This site on endoribonuclease YbeY from Bdellovibrionales poses a mixed chemical problem: an exposed strand edge lies beside hydrophobic side chains, with charged residues all around. A partner has to replace the water on these polar groups while fitting the nonpolar surface between them. The starting baseline is a 63-residue minibinder. All structures and outcomes here come from computational prediction, with nothing measured in an assay.

Target: MTIHFIKQGRYYIPKAFLKQALPSILKELKKAKLCPPAVKTQIHLVFVSSQKMKTINKKYRNKNKTTDILSFSLERGRSFGELVFDYSLVKKQALQNGHAIKQELLYLFIHGLLHLLGLDHEKSLKEEKRMYKIQDSIFASLQKK

Starting binder: MDLEKLSDEEFVKEMKRLFKKIEKKYGVSKKELFSEFEIEDSSEADIYAIFFRLFLPLFEDLL

Predicted complex (target, then binder):
């Protein structure tokens, strides 16, 4: 699966880090029996301003505020979907959590992939626990290098 | 219109037509709208699908 980046504005994104992490993420997802369809060979990571994210979140989630990540399935072509990030909020969260920005992005990237695979932490408390358990396990596994 | 059922070629054609309508109504070209984005090697269909999502809320709010 290939990552394609779309970025609003001029700032650094750790593209190589995320590209190198994806094979390991997919391997861990396969252990959890969560495989993207073989025909879905591409994913888009889209980085936007907080203002753009607020507008998108209002339109598609009916929430008039920004959020760190939204996921959208593409029902066409070879794209698995798109993950839309509010980059400035991700930076703020990384600082608040005592993490490097690339680690915060990795955690959210895993989260977005699980959403595209059909997991939904808002569906029930049971689904919330399952999703975070898988997400945290994958993230911890990638820390062990 | 059910945009998700179109072929890539049909979808791109419809998106080009939509952005021409936006330009006529609001005076903002596709080139201007896309200029603030850096795009890594993506198909034309994928670019339009993403940008349709990003820009539709702004133009719906102006209608």
């Amino acid at each position: 699966m290939t990552i394609h980046f779309i970025k609003q504005g001029r700032y650094y994104i750790p593209k190589a880090f995320l590209k190198q992490a994806l094979p390991s993420i997919l391997k861990e997802l396969k252990k959890a029996k969560l495989c993207p369809p073989a025909v879905k060979t591409q994913i888009h990571l889209v980085f936007v301003s907080s203002q753009k994210m607020k507008t998108i979140n209002k339109k598609y989630r009916n929430k008039n505020k920004t959020t760190d990540i939204l996921s959208f399935s593409l029902e066409r072509g070879r794209s698995f979907g798109e993950l839309v990030f509010d980059y400035s909020l991700v930076k703020k969260q990384a600082l608040q959590n005592g993490h490097a920005i690339k680690q915060e992005l990795l955690y959210l990237f895993i989260h977005g992939l699980l959403h595209l695979l059909g997991l939904d932490h808002e569906k029930s408390l049971k689904e919330e626990k399952r999703m975070y358990k898988i997400q945290d396990s994958i993230f911890a596994s990638l820390q062990k290098k | 219109m059910d945009l998700e059922k179109l072929s890539d070629e049909e979808f791109v054609k419809e998106m080009k037509r939509l952005f021409k309508k936006i330009e006529k109504k609001y005076g903002v070209s596709k080139k201007e709208l896309f200029s603030e984005f850096e795009i890594e090697d993506s198909s034309e269909a994928d670019i339009y699908a993403i940008f349709f999502r990003l820009f539709l809320p702004l133009f719906e709010d102006l209608l």

## Candidate 1

Flagging E40->D + L63->E: binding is probably indistinguishable from the baseline, which stays. On the binder's strand, D40 keeps the backbone hydrogen bond to target F5, while its salt bridge moves from target K19 to K15. The shorter acid apparently still finds a positive partner. Binder position 63 makes no steady contact either way.

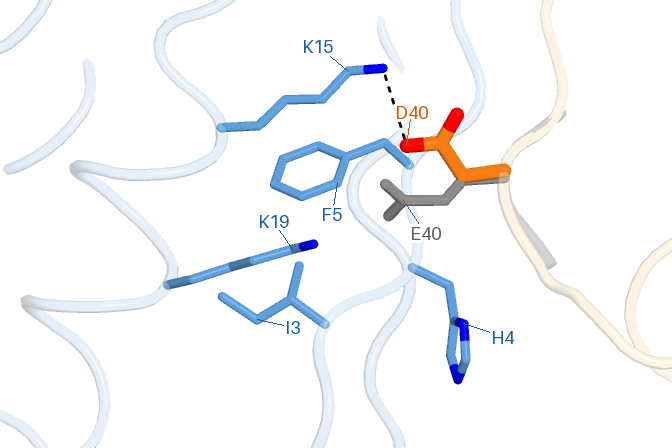
E40->D near target F5, K15 and K19, with the old side chain gray, the new one orange and target residues blue. These views use one predicted model apiece and draw its polar contacts as dashes; only those that persist from model to model count as bonds in the text.

## Candidate 2

Given L6->Y + S42->R + E60->L, the variant is expected to fall far short of the baseline in binding. No reliable pose emerges, so only the old contacts offer clues. Leucine cannot keep binder E60's salt bridge to target K59, and arginine may crowd the loop where binder S42 hydrogen-bonds to target H44.

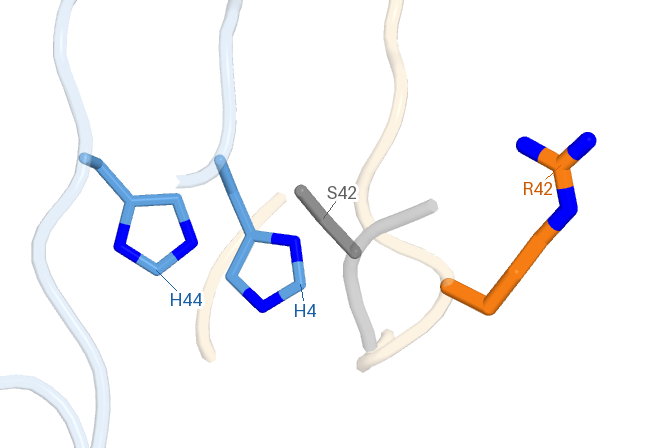
S42->R near target H4 and H44.

## Candidate 3

The K30->E + S43->N + D46->A variant's predicted engagement with the target intensifies, and it becomes the baseline. Binder N43 gains a hydrogen bond to target Q42, while A46, on helix 3, only grazes target H44, where aspartate rested. The binder's D41 takes over from S42 in bonding to that histidine, and E30 has no steady contact. A better-seated loop may explain the gain, but no mutation is isolated.

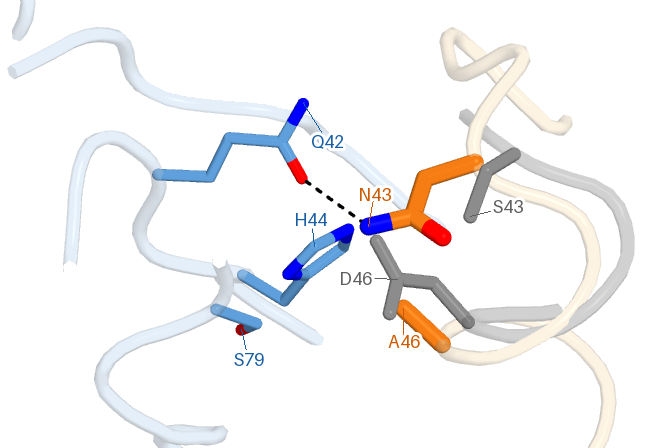
D46->A and S43->N near target Q42, H44 and S79.

## Candidate 4

The binder is changed by F11->Y + D41->S. Enhanced binding is predicted, and both mutations carry forward. On helix 1, Y11 lies against target R76, as phenylalanine did. Binder S41 keeps hydrogen bonds to target H4 and H44, so a small neutral hydroxyl seems sufficient there. The contacts change too little to explain the gain.

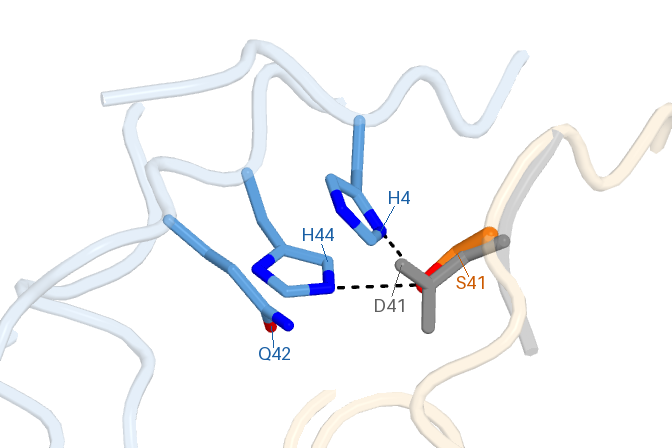
D41->S near target H4, Q42 and H44.

## Candidate 5

Flagging F37->L + E38->Y + A46->I: modelled binding is far looser than the baseline's. Binder F37 spans target I6, K7 and Q8, but leucine retains only Q8. Binder Y38 keeps its backbone pairing yet forfeits salt bridges to target K7 and R10, and nearby E36 loses its hydrogen bonds. The larger I46 reaches target R76 and S79, so added contact alone evidently guarantees nothing.

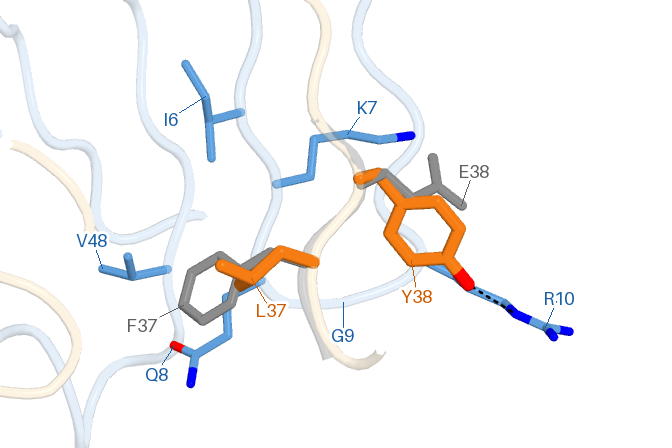
E38->Y and F37->L along target I6 through R10.

## Candidate 6

Given F37->Y + I47->V + L56->K, the variant is expected to surpass the baseline in binding, and replaces it. Binder Y37 preserves the ring's contacts with target I6, K7 and Q8. On helix 3, K56 adds target Y60 to an existing contact with K59, while V47 remains marginal. Lysine's long chain may suit the aromatic neighbour, though the three mutations cannot be separated.

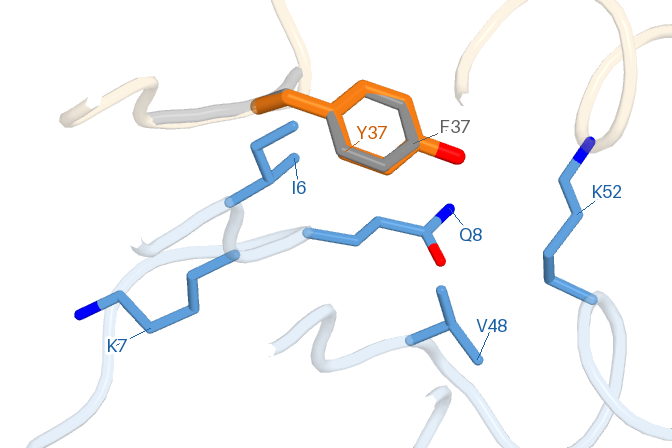
F37->Y near target I6, K7 and Q8.

## Candidate 7

The E4->N + S7->N + F51->I variant's modelled engagement remains steady, and the baseline stays. Binder N4 replaces a like-charge encounter with a hydrogen bond to target E75, while N7 and I51 only brush the target. Binder K56 loses its packing and E36 its bond to target Q8, possibly offsetting any benefit.

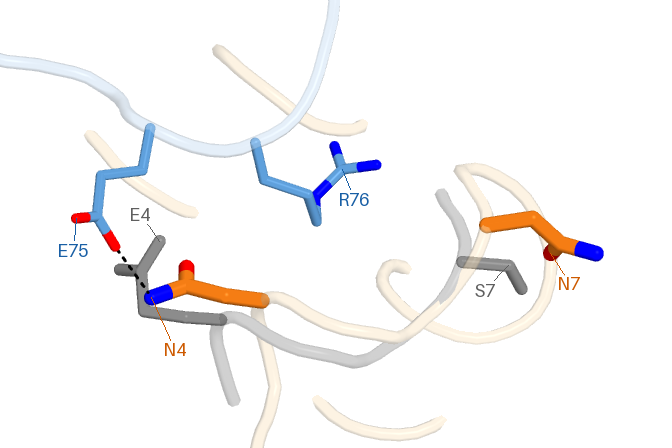
E4->N and S7->N near target E75 and R76.

## Candidate 8

The binder is changed by Y11->F + Y37->L + E40->R. Severe impairment of binding is predicted, with no trustworthy pose. Arginine puts a positive charge where binder E40 pairs with target K15, and leucine removes the ring lying along the target strand. Either could plausibly undermine the pairing.

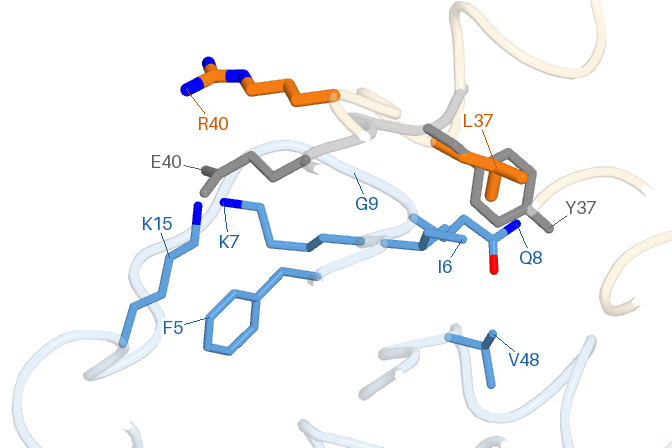
Y37->L and E40->R laid onto the baseline's pose, near target F5, I6, Q8 and K15.

## Candidate 9

Flagging E4->L + E38->G + R53->E: binding is predicted to be far looser, and the binder cannot be placed with confidence. Glycine removes the side chain that bridges to target K7 and R10, and generally destabilizes strands. Binder R53 lies against target Y60 and F72 and pairs with E82, which a glutamate would probably repel.

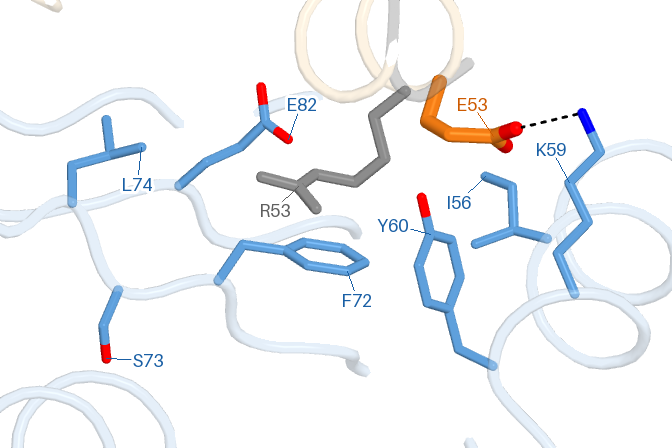
R53->E near target Y60, F72 and E82.

## Candidate 10

Given I39->N + R53->K + E60->Q, the variant is expected to fall short of the baseline in binding. Binder K53 keeps the salt bridge to target E82 but no longer packs against it, and Q60 loses the bridge to target K59. Binder N39 sets a polar amide against hydrophobic target I6. Any of these could contribute.

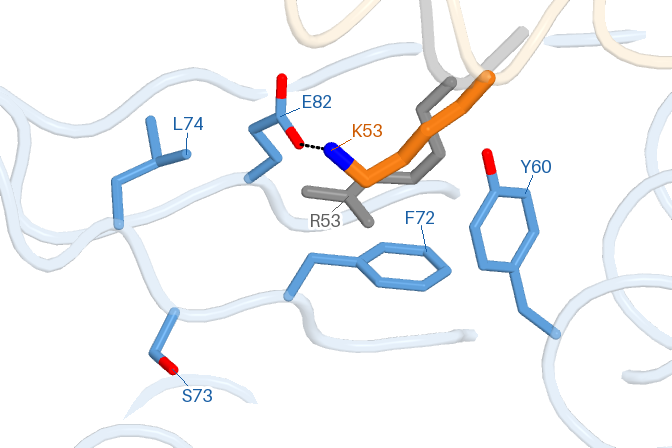
R53->K near target Y60, F72 and E82.

## Candidate 11

The A46->L + A49->L + F55->A variant's computed engagement fades sharply. The new leucines reach target S79 and L74, while binder L54 loses its backbone hydrogen bond to target K52. Extra bulk may displace helix 3, or losing F55, which hardly meets the target, may weaken the binder's own fold.

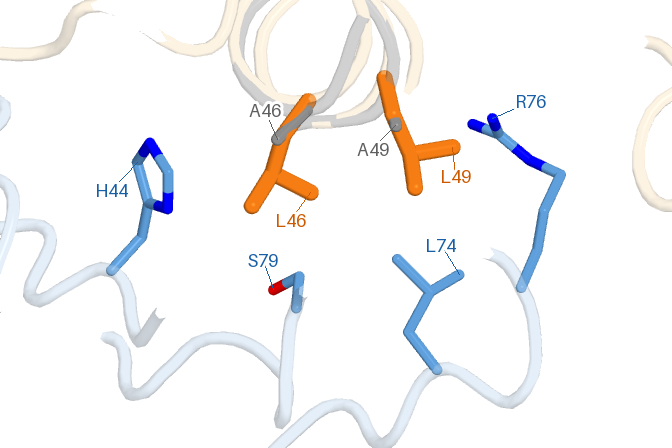
A46->L and A49->L near target H44, L74 and S79.

## Candidate 12

The binder is changed by L3->F + E36->R + Y37->L. Impaired binding is expected to follow. Binder R36 loses glutamate's hydrogen bonds to target Q8 and G9, and L37 gives up packing against target K7. A new backbone bond from binder F3 to target R76 apparently cannot compensate for loosening this end of the strand.

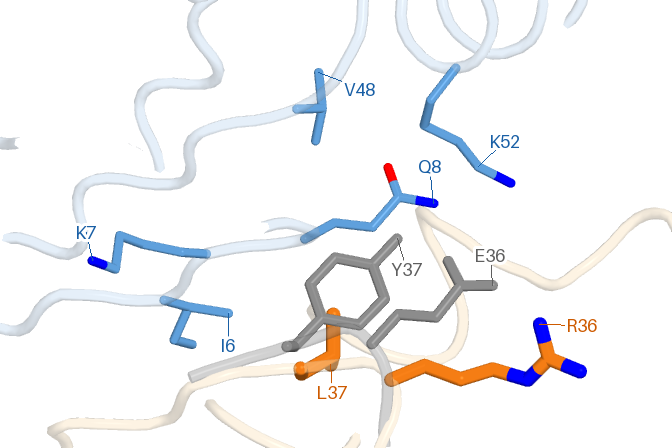
Y37->L and E36->R near target I6, K7 and Q8.

## Candidate 13

Flagging L33->Y + L62->V: predicted binding is indistinguishable from the baseline, which is retained. These positions, on binder helices 2 and 3, have no lasting target contact before or after, consistent with the neutral result.

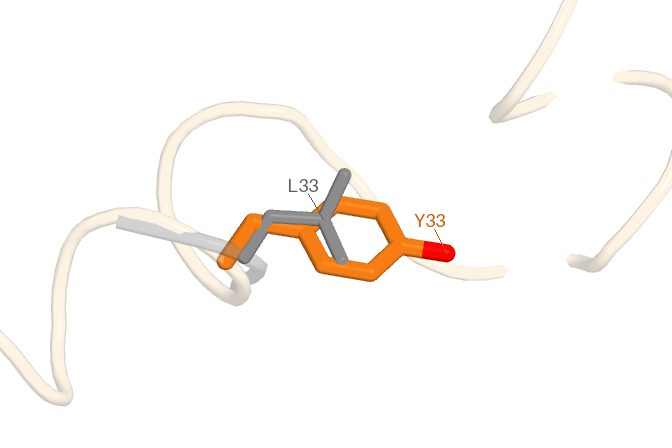
L33->Y, with no target residue close enough to draw.

## Candidate 14

Given E38->V + E40->D + R53->Q, the variant is expected to fall far below the baseline in binding. The strand's backbone bonds survive, but V38 loses the salt bridges to target K7 and R10, and Q53 offers target E82 only a neutral hydrogen bond. Since D40 keeps its bridge to target K15 and is tolerated in candidate 1, the lost charge pairs are the likelier cause.

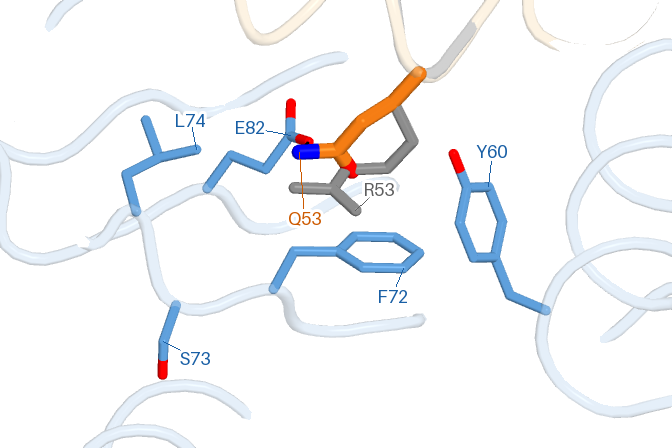
R53->Q near target Y60, F72 and E82.

## Candidate 15

The E4->N + S42->P + F55->Y variant's predicted engagement holds steady, leaving the baseline in place. Binder N4 again hydrogen-bonds to target E75, P42 settles against target H4, and Y55 stays peripheral. Removing the like-charge pair again brings no net gain, suggesting that it costs little.

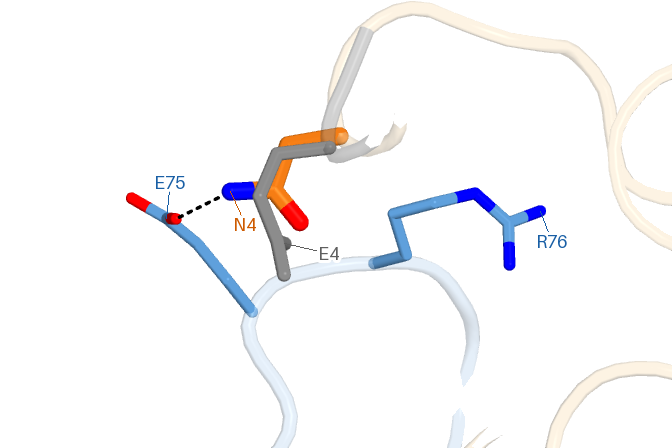
E4->N near target E75 and R76.

## Candidate 16

The binder is changed by E4->Q + Y11->Q + A46->L. A large loss of binding is predicted. Binder Q4 gains a backbone bond to target R76, but that arginine loses both the ring at binder position 11 and its salt bridge with binder D8. Binder L46 again extends to target S79, so crowding may add to the damage.

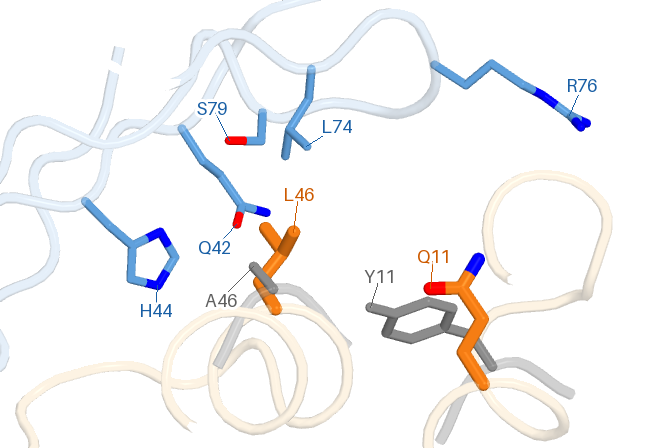
A46->L and Y11->Q near target H44, R76 and S79.

## Candidate 17

Flagging E38->I + R53->Y: computed binding is looser than the baseline's. Binder I38 keeps its backbone bond to target K7, and Y53 lies against target Y60, F72 and L74. The salt bridges to target K7, R10 and E82 disappear, and packing seems an incomplete substitute.

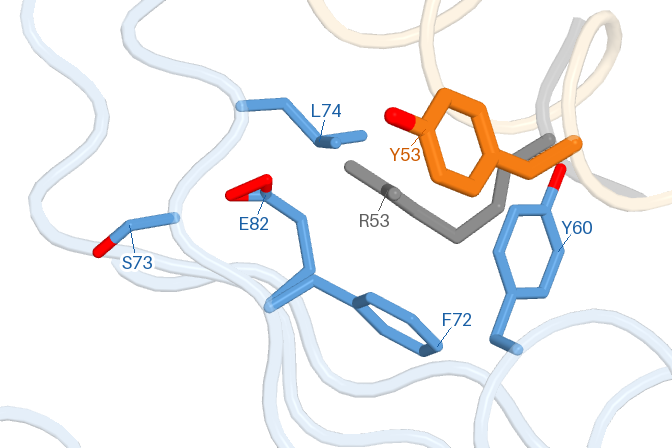
R53->Y near target Y60, F72, L74 and E82.

## The resulting design

The best design is candidate 6, with a confidently modelled interface and predicted binding far better than the start. It carries K30->E + S43->N + D46->A, then F11->Y + D41->S, then F37->Y + I47->V + L56->K.

Final binder: MDLEKLSDEEYVKEMKRLFKKIEKKYGVSEKELFSEYEIESSNEAAVYAIFFRLFKPLFEDLL

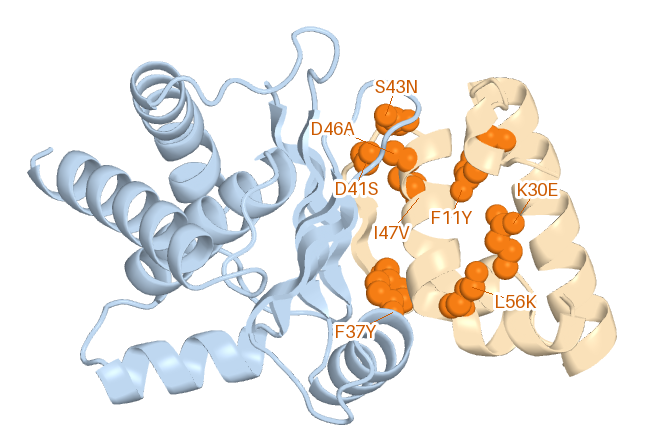
The final complex, with the target pale blue, the binder pale orange and side chains that differ from the start as orange spheres.

## What the target wants

Because mutations come in groups, preferences at single positions are inferences. The predictions favor a binder strand whose backbone pairs with target F5, K7 and G9. Along it, they favor keeping E36, an aromatic ring at 37, and acids at 38 and 40 facing target K7, R10 and K15. In the following binder loop, neutral polar S41 and N43 supply hydrogen bonds to target H4, H44 and Q42.

On helix 3, the favored arrangement has a small residue at 46, hydrophobic I50 and L54 (never varied), and arginine at 53, which combines packing against target Y60 and F72 with a salt bridge to E82. Binder K56 and E60 meet target K59. On helix 1, D8 and an aromatic residue at 11 hold target R76.

The predictions disfavor combinations that put leucine at binder position 37, remove the acid at 38, reverse the charge at 40, enlarge 46 to leucine or isoleucine, or replace R53 or E60. Above all, they favor preserving the charge pairs over trading them for more hydrophobic contact.